Reshaping a nanobody against a bacterial cupin domain protein

The surface our binder covers is a patch of beta strands and loops, rich in aromatic side chains and flanked by a short acidic helix. It belongs to a bacterial (S)-ureidoglycine aminohydrolase cupin domain-containing protein, and the binder is a nanobody of 122 residues. Every structure here is modelled, and every effect on binding is an estimate that no experiment has tested.

Here is the target: MGAGLMEASRAGRPAELPSMPLPEEEILEGVPDARCLFTAESADEGASAGFWSCDVGRYEFYFGYDEFVYLVEGELTVTEGERTFEMRPGDTAHFPQGCTTIWHVTKKMTKYFVARAPYDEE

And here is the starting nanobody: QVQLQESGGGLVQAGDSLRLSCTTSGSGIKVYTAGWFRQAPGEEREFGASILFWGGAYYADSVKGRFTISRDNAKNTVYLQMNSLKAEDTAVYYCAAFVVEIGYTEDGEEYWGQGTQVTVSS

Predicted starting complex, target first:
Amino acid sequence: MGAGLMEASRAGRPAELPSMPLPEEEILEGVPDARCLFTAESADEGASAGFWSCDVGRYEFYFGYDEFVYLVEGELTVTEGERTFEMRPGDTAHFPQGCTTIWHVTKKMTKYFVARAPYDEE
Amino acid sequence: QVQLQESGGGLVQAGDSLRLSCTTSGSGIKVYTAGWFRQAPGEEREFGASILFWGGAYYADSVKGRFTISRDNAKNTVYLQMNSLKAEDTAVYYCAAFVVEIGYTEDGEEYWGQGTQVTVSS
């Protein structure tokens, strides 16, 4: 990318991401075996990026921040209220700060995400 | 090196409110899960409330409806707003956090604060 200031690393995705357990209250069905590796953070700490993975199951997730997603592998549906959409590898999604979702993972998935710190919105 | 610092404890009357804060300091870290536990004299430490990086919050039955947990991810700070305090809420309140390092491929670790005393007189 930029000359002289590029931050590139071979520390990318390991074969198995570190464990990052979900609380029981978020698990509706299955054993999620959730895992997460934060790979980078902006200099002002306002944005974080990384990989997150989860096994087959259903869970409830509230987005207390703004998140952009690219699905690397797996299959899932995400429901917000009465809206449901599917994700397959190569798909992208945006979860605005404040949304509440139900995730139904039908094939073990991995996403790349960029999360933006909460902002005041009136 | 990761450090958790609680603040906001004190002596109050039944019916009063207090707000506890817990700030996690350290270079290149993120707090995935954080929470508050409490221990009254002669009793085991018990769960009070917890909150995920994404913002999902969970409460013990004994405090539900009276306590609210929240977080500011940019400041790595977790708050516990305690309303309608009762004598039985008297305890040392401990902050705990599951902390990961950006780019680190091994599992994160659980850290605990030193505790802050909350005393509620009738």

Numbering runs sequentially along each chain, without an antibody scheme. At the start, all three binding loops take part. From CDR1, Lys30 lies against target Phe38 and forms a salt bridge with target Glu41. From CDR2, Phe53 and Trp54 meet the aromatic patch, while Leu52 and Tyr58 reach target Pro23 and Glu26. From CDR3, Ile102 and Gly103 follow the strand carrying target Phe38, and Asp107 hydrogen-bonds to the backbone of target Ser19. This design is our current lead, and all mutations are in the binder.

Trial 1. The predicted outcome of Lys30→Pro/Gly55→Arg/Tyr58→His is a less stable complex than the current lead's. The variant cannot be placed reliably on the target, so we have only the old contacts to reason from. Proline cannot reproduce Lys30's salt bridge to target Glu41 or its hydrogen bond to target Ser48, a plausible cost, though either CDR2 mutation could contribute.

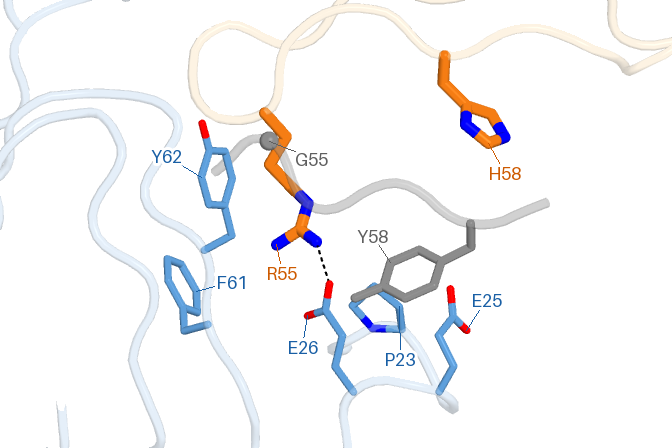
Gly55→Arg/Tyr58→His near target Pro23, Glu26 and Tyr62, with old side chains gray, new ones orange and target residues blue. Throughout, dashed lines are the polar contacts of just the one model drawn; the discussion ignores those that don't recur across predictions.

Trial 2. Carrying Gly55→Pro/Phe98→Met, the nanobody is predicted to bind more weakly than the current lead. Gly55 in CDR2 only grazes target Tyr62, as Phe98 in CDR3 does target Ser19, and the variant has no dependable pose. Proline may restrict a turn that needs glycine's flexibility, but the contacts do not explain the result.

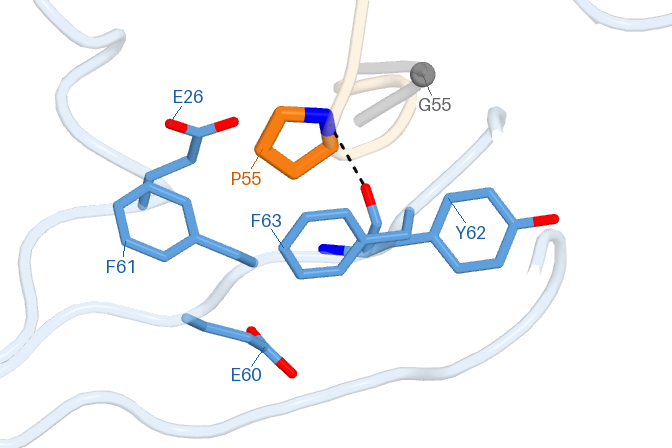
Gly55→Pro beside target Glu60, Phe61 and Tyr62.

Trial 3. Next comes Leu52→Arg/Phe53→Ile, with essentially no computed change from the current lead, which stays. Arg52 trades packing on target Pro23 and Glu26 for a salt bridge to Glu26 and contact with target Phe61. Ile53 loses the ring's contacts with target Phe38 and Tyr65. The binder also shifts, moving Trp54 onto target Ala115 and its neighbours and breaking its backbone bond to target Gly64. Gains and losses may cancel.

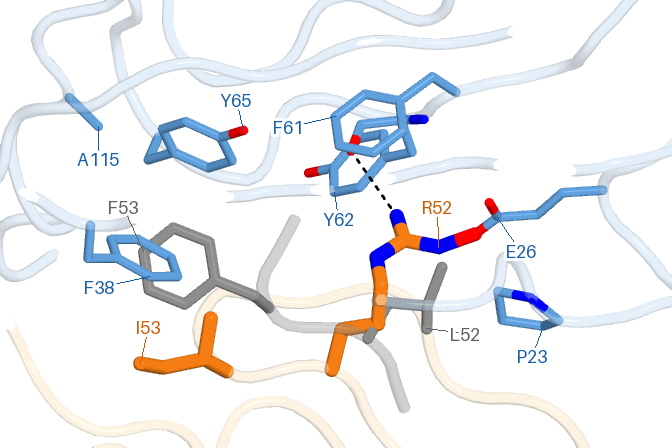
Leu52→Arg/Phe53→Ile with target Glu26, Phe38, Phe61 and Tyr65.

Trial 4. Against this target, the Trp54→Phe/Tyr58→Glu/Phe98→Gly variant is modelled as a worse binder than the current lead, and its placement is uncertain. It shrinks the ring resting on target Phe61 and Tyr65 and puts a negative charge where Tyr58 meets target Glu25 and Glu26. Poorer packing and charge repulsion are both reasonable suspects.

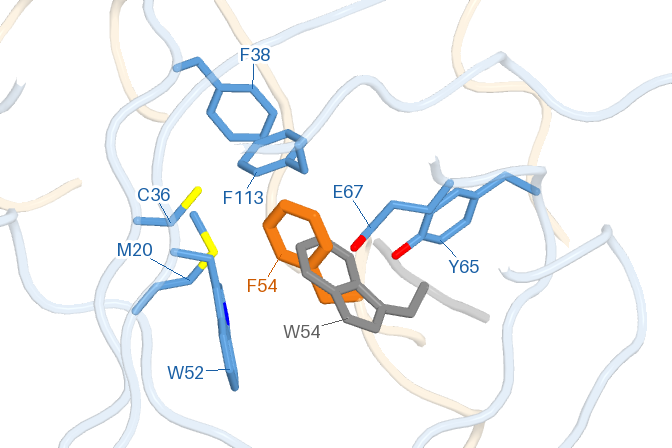
Trp54→Phe among target Phe38, Trp52, Tyr65 and Phe113.

Trial 5. Binding under Tyr58→Leu/Tyr104→Trp is predicted to be impaired, and no clear pose emerges. Leucine's side chain cannot replace Tyr58's hydrogen bond to target Glu26, which may matter. In CDR3, Tyr104 only brushes target Pro18 and Leu37, and we cannot tell whether a larger ring fits there.

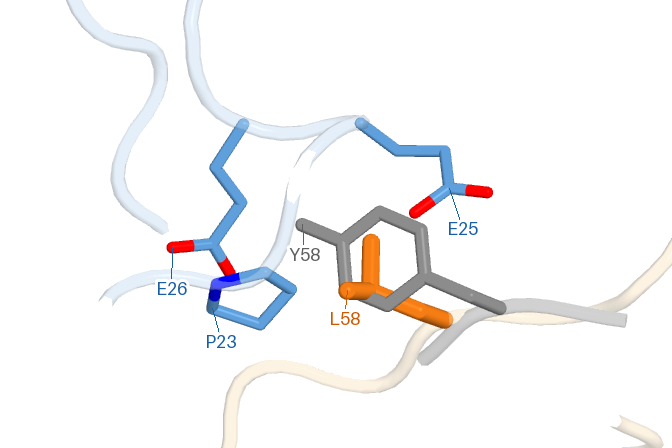
Tyr58→Leu facing target Pro23, Glu25 and Glu26.

Trial 6. The expected effect of Tyr32→Gly/Gly55→Lys/Tyr58→Pro is to destabilize the complex. Two rings disappear, one from CDR1 that covers target Met20 and one from CDR2 that lies against the acidic helix. Proline could also distort the backbone, but without a trustworthy model of the complex these remain inferences.

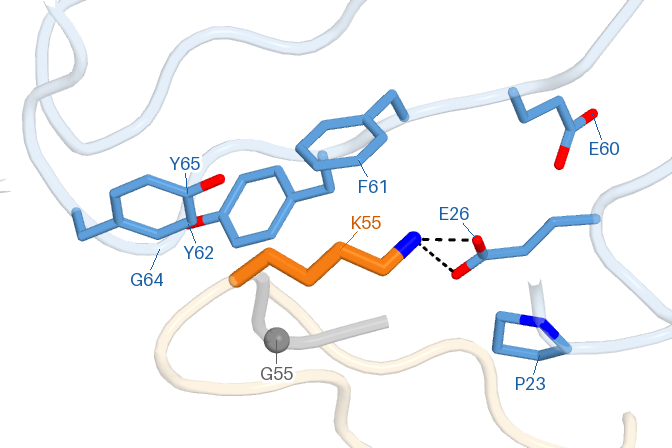
Gly55→Lys near target Glu60, Tyr62 and Tyr65.

Trial 7. With Tyr32→Phe/Phe98→Glu, the nanobody is predicted to bind much like the current lead, which we keep. Phe32 still covers target Met20, and Glu98 skims target Ser19 just as phenylalanine does. In this setting, neither the hydroxyl at 32 nor the plain ring at 98 appears to contribute much.

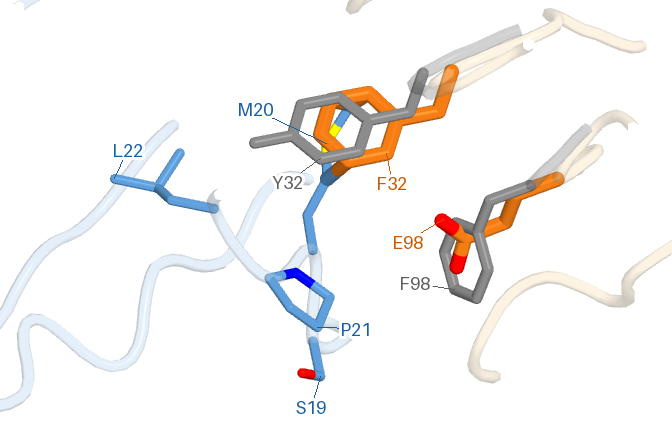
Tyr32→Phe/Phe98→Glu along target Ser19, Met20 and Pro21.

Trial 8. For Ile102→Thr/Gly103→Met, the prediction is a step back from the current lead. Ile102 lies along the target strand from Phe38 to Glu41, and Gly103 pairs its backbone with target Phe38. The new contacts cannot be established, but a smaller, more polar residue followed by a bulkier one could well disturb this close fit.

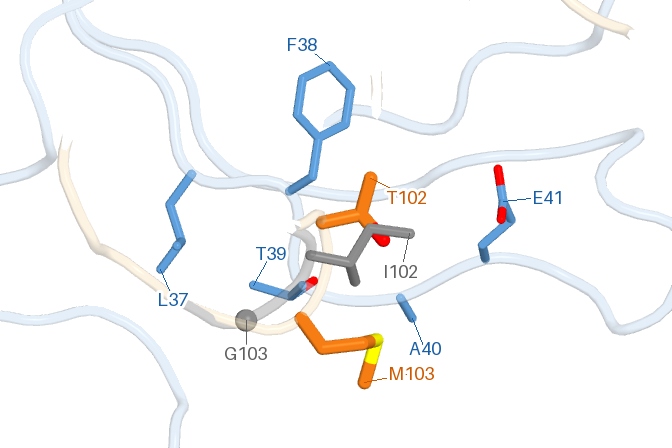
Ile102→Thr/Gly103→Met, laid onto the earlier design's pose, beside target Leu37 through Glu41.

Trial 9. The Gly56→Gln/Tyr58→His/Phe98→Tyr variant is modelled as a better binder, and it becomes the current lead. Gln56 reaches target Glu26 and Tyr62, where glycine offers almost nothing. His58 keeps tyrosine's contacts with the acidic helix, and Tyr98, with its added hydroxyl, hydrogen-bonds to the backbone of target Ser19. Elsewhere, binder Trp54 exchanges target Phe61 and Tyr65 for Phe113, and framework Asn73 bonds to target Tyr65. The new contacts probably help, though we cannot divide the credit.

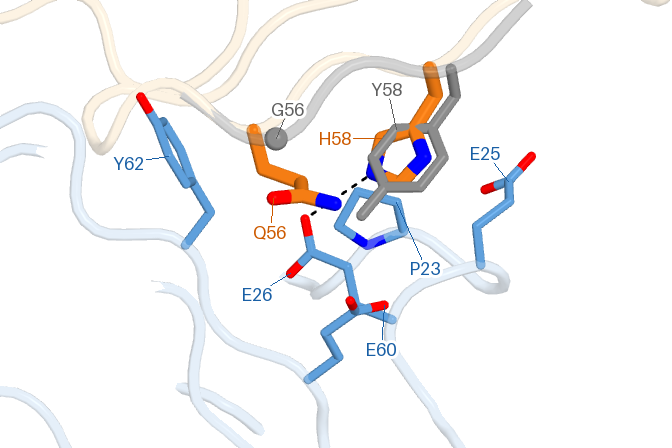
Gly56→Gln/Tyr58→His with target Pro23, Glu25, Glu26 and Tyr62.

Trial 10. Under Lys30→Gln/Phe53→Tyr/Trp54→Leu, predicted binding is severely impaired, and the variant finds no convincing position. In the current lead, Trp54 sits against target Trp52 and Phe113 and hydrogen-bonds to target Glu67. Leucine has neither the broad ring nor its hydrogen-bond donor, and Gln30 lacks the charge that pairs with target Glu41. Either loss could be costly.

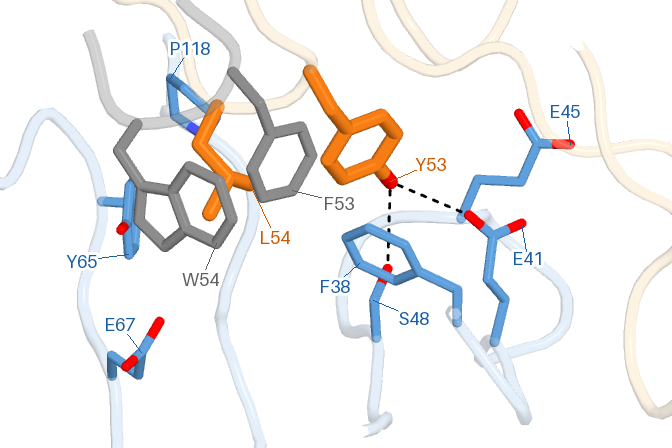
Phe53→Tyr/Trp54→Leu near target Phe38, Ser48, Tyr65 and Glu67.

Trial 11. The computed outcome of Leu52→Val/Phe53→Tyr/Tyr98→Phe is a less stable complex. Val52 still touches target Pro23. Tyr53 keeps target Phe38 and gains a hydrogen bond to target Ser48, but leaves target Tyr65 and Ala115, while binder Asn73 also lets go of Tyr65. Phe98 loses the bond to target Ser19. The new polar contact apparently does not repay these losses.

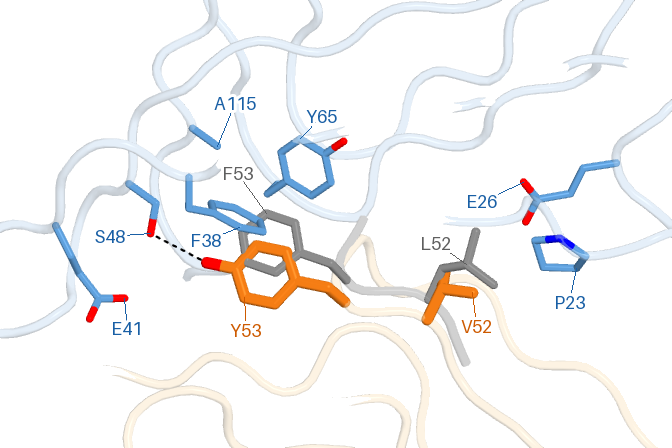
Leu52→Val/Phe53→Tyr with target Pro23, Phe38, Ser48 and Tyr65.

Trial 12. Carrying Phe53→Trp/Gln56→Arg/His58→Tyr, the nanobody is expected to bind about as well as the current lead, which remains in place. Trp53 swaps target Tyr65 for Ser48, Arg56 leaves target Glu26 and forms a salt bridge with target Glu60, and Tyr58 keeps the bond to Glu26. However, binder Trp54 loses target Phe113 and its bond to target Glu67, and binder Asn73 its bond to Tyr65, perhaps offsetting the gains.

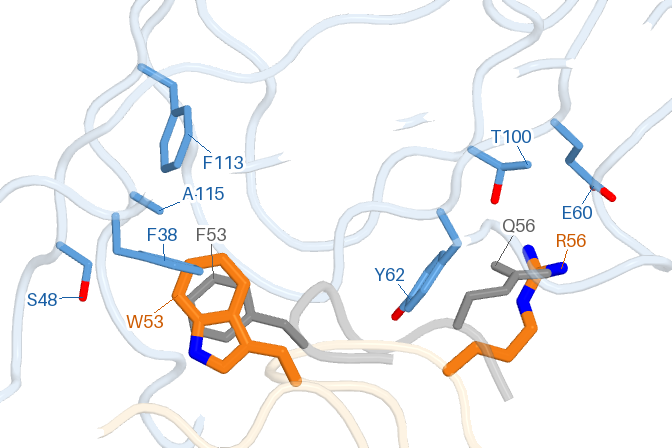
Phe53→Trp/Gln56→Arg with target Phe38, Ser48, Glu60 and Tyr62.

Trial 13. Now take Gly28→Arg/Leu52→Asn/Phe53→Trp, a predicted improvement that becomes the current lead. Trp53 retains target Phe38, Tyr65 and Ala115 and adds Ser48. Asn52 replaces packing on target Pro23 with a hydrogen bond to target Glu26, while Arg28 in CDR1 has no steady partner. Binder Tyr32 gains target Phe38 and a bond to the backbone of target Cys36, and Gln56 bonds to target Glu60, although binder Val100 leaves Phe38. Since Trp53 also appears in the neutral trial 12, any benefit from it seems to depend on its company.

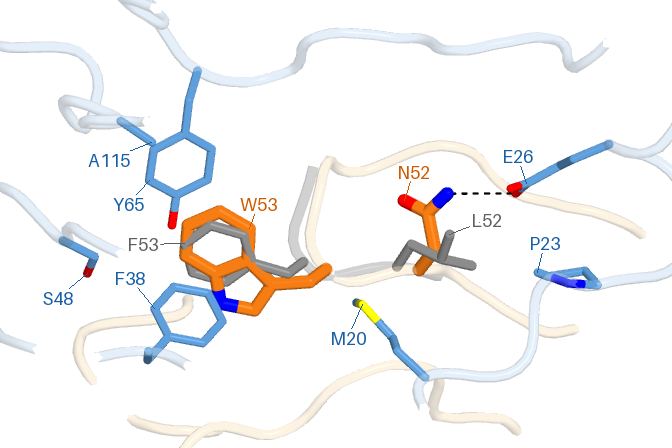
Leu52→Asn/Phe53→Trp with target Glu26, Phe38, Ser48 and Tyr65.

Trial 14. Against the target, the Gln56→Ser/Glu110→Val variant is computed to be a far better binder, and we carry it forward as the current lead. Ser56 gives up target Tyr62 and Glu60 and hydrogen-bonds to target Glu26, which binder Asn52 releases. Binder Trp54, His58 and Tyr98 gain packing on target Phe38, Glu26 and Ser19, respectively. Position 110 in CDR3 makes no lasting contact before or after. Serine may let the loops settle closer, and removing a negative charge may suit an acidic target, but the contacts alone do not explain so large a gain.

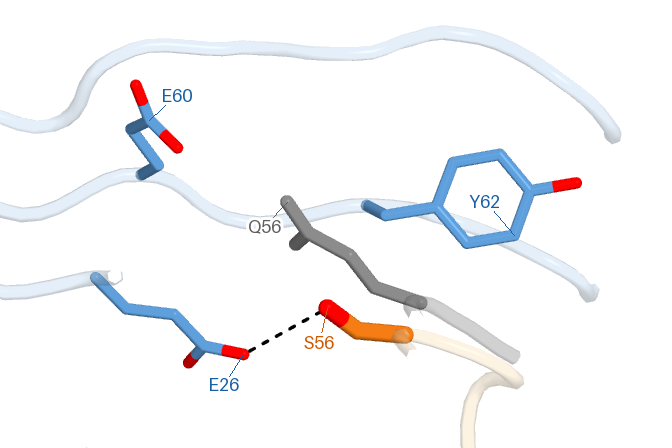
Gln56→Ser near target Glu26, Glu60 and Tyr62.

Trial 15. Binding under Ser56→Arg/Tyr98→Leu/Val100→Thr is predicted to suffer. Arg56 forms a salt bridge with target Glu60 and rests on target Glu26 and Tyr62, but serine's hydrogen bond is gone. Leu98 loses the bond to target Ser19, Thr100 leaves target Pro18, and binder Trp54 and His58 come off target Phe38 and Pro23, respectively. Again, a design with an added salt bridge fails to advance.

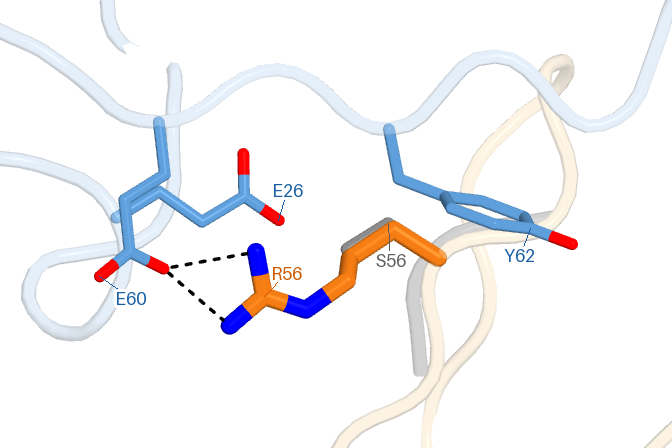
Ser56→Arg near target Glu26, Glu60 and Tyr62.

Trial 16. The modelled outcome of Tyr98→Trp/Asp107→Asn is a much less stable complex. Trp98 lies on target Pro21 instead of bonding to target Ser19, while Asn107 keeps aspartate's bond to the Ser19 backbone. Binder Asn52 regains target Glu26, but Trp54 loses target Phe38 and Val100 loses target Pro18. The missing tyrosine is the more visible suspect, though the lost charge at 107 may also count.

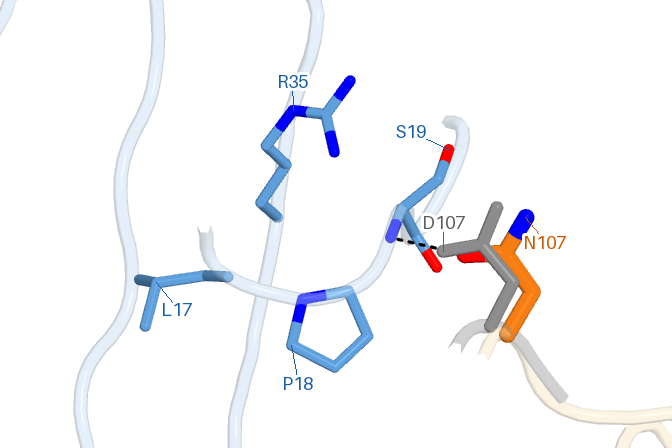
Asp107→Asn beside target Pro18, Ser19 and Arg35.

Trial 17. With Arg28→Gly/His58→Tyr/Tyr98→Arg, the nanobody is predicted to bind far more weakly. In the current lead, Arg28 now has a salt bridge to target Glu7, which glycine removes. Tyr58 reproduces histidine's contacts, but Arg98 hardly reaches target Ser19, and binder Trp54 and Val100 again lose target Phe38 and Pro18. That points toward positions 28 and 98 without separating them.

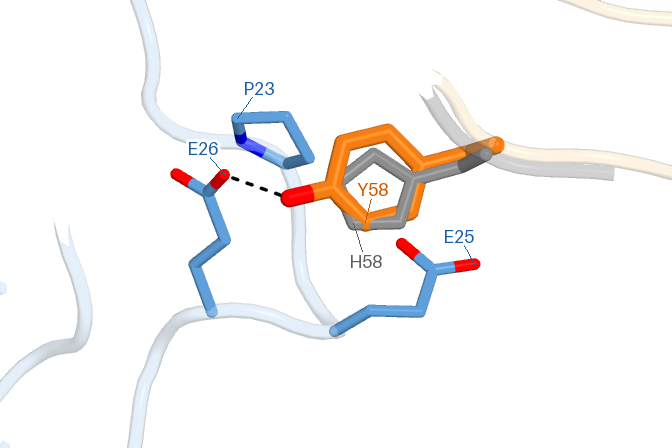
His58→Tyr facing target Pro23, Glu25 and Glu26.

Trial 18. For Tyr32→Phe/Asp107→Asn, the prediction is a large regression from the current lead. Phe32 keeps the ring's packing but cannot bond to the backbone of target Cys36, while Asn107 still bonds to target Ser19. Binder Trp53 loses target Ser48, and Trp54 moves from target Phe38 and Trp52 to Leu22 and Tyr65. Phe32 is tolerated in trial 7, where there is no Cys36 bond to lose, so the hydroxyl may have become important. Yet Asn107 is shared with trial 16 and could equally be responsible.

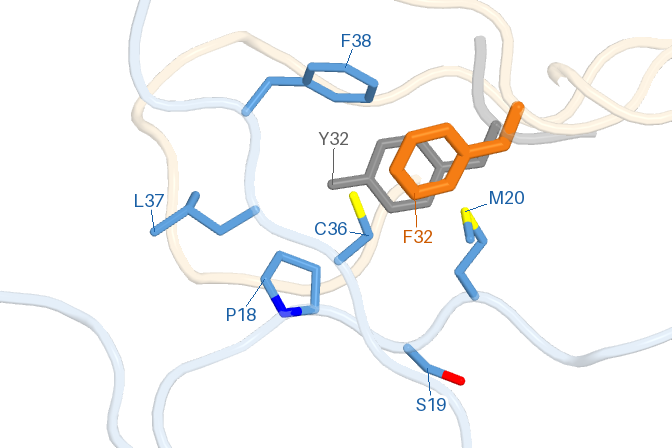
Tyr32→Phe with target Met20, Cys36 and Phe38.

The best design overall is that of trial 14, which has a confidently modelled interface and is predicted to bind far better than the start. It carries Gly28→Arg/Leu52→Asn/Phe53→Trp/Gly56→Ser/Tyr58→His/Phe98→Tyr/Glu110→Val.

Here is its sequence: QVQLQESGGGLVQAGDSLRLSCTTSGSRIKVYTAGWFRQAPGEEREFGASINWWGSAHYADSVKGRFTISRDNAKNTVYLQMNSLKAEDTAVYYCAAYVVEIGYTEDGEVYWGQGTQVTVSS

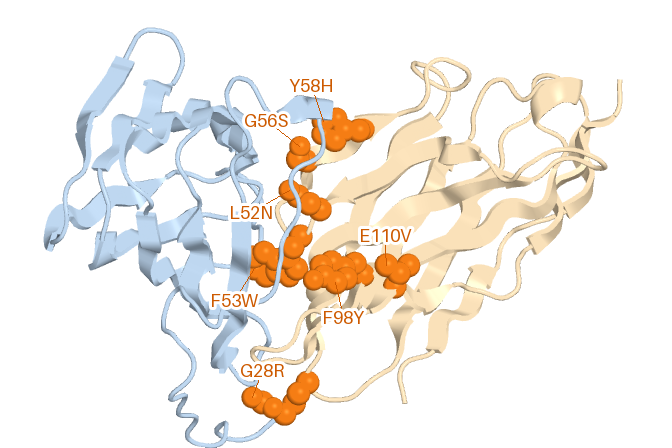
The whole final complex, with the target pale blue, the binder pale orange and side chains that differ from the start as orange spheres.

So what does this target want? Bearing in mind that the mutations always come in groups, the predictions favor large aromatic side chains at binder positions 53 and 54, where tryptophans cover the patch around target Phe38. Beside them, they favor a hydrophobic Ile102 and a compact Gly103 along the target strand, with Val100 on target Pro18. Tyrosines at 32 and 98 combine packing with hydrogen bonds to the target backbone, and Asp107 is best retained. For the acidic surroundings, they favor a small polar residue at 56 and a hydrogen-bonding ring at 58, both facing target Glu26, positive charges at 28 and 30 for target Glu7 and Glu41, and possibly an uncharged residue at 110. They argue against shrinking Trp54, replacing Tyr98, introducing proline at the CDR1 and CDR2 sites tried, or adding a salt bridge at the expense of the aromatic packing.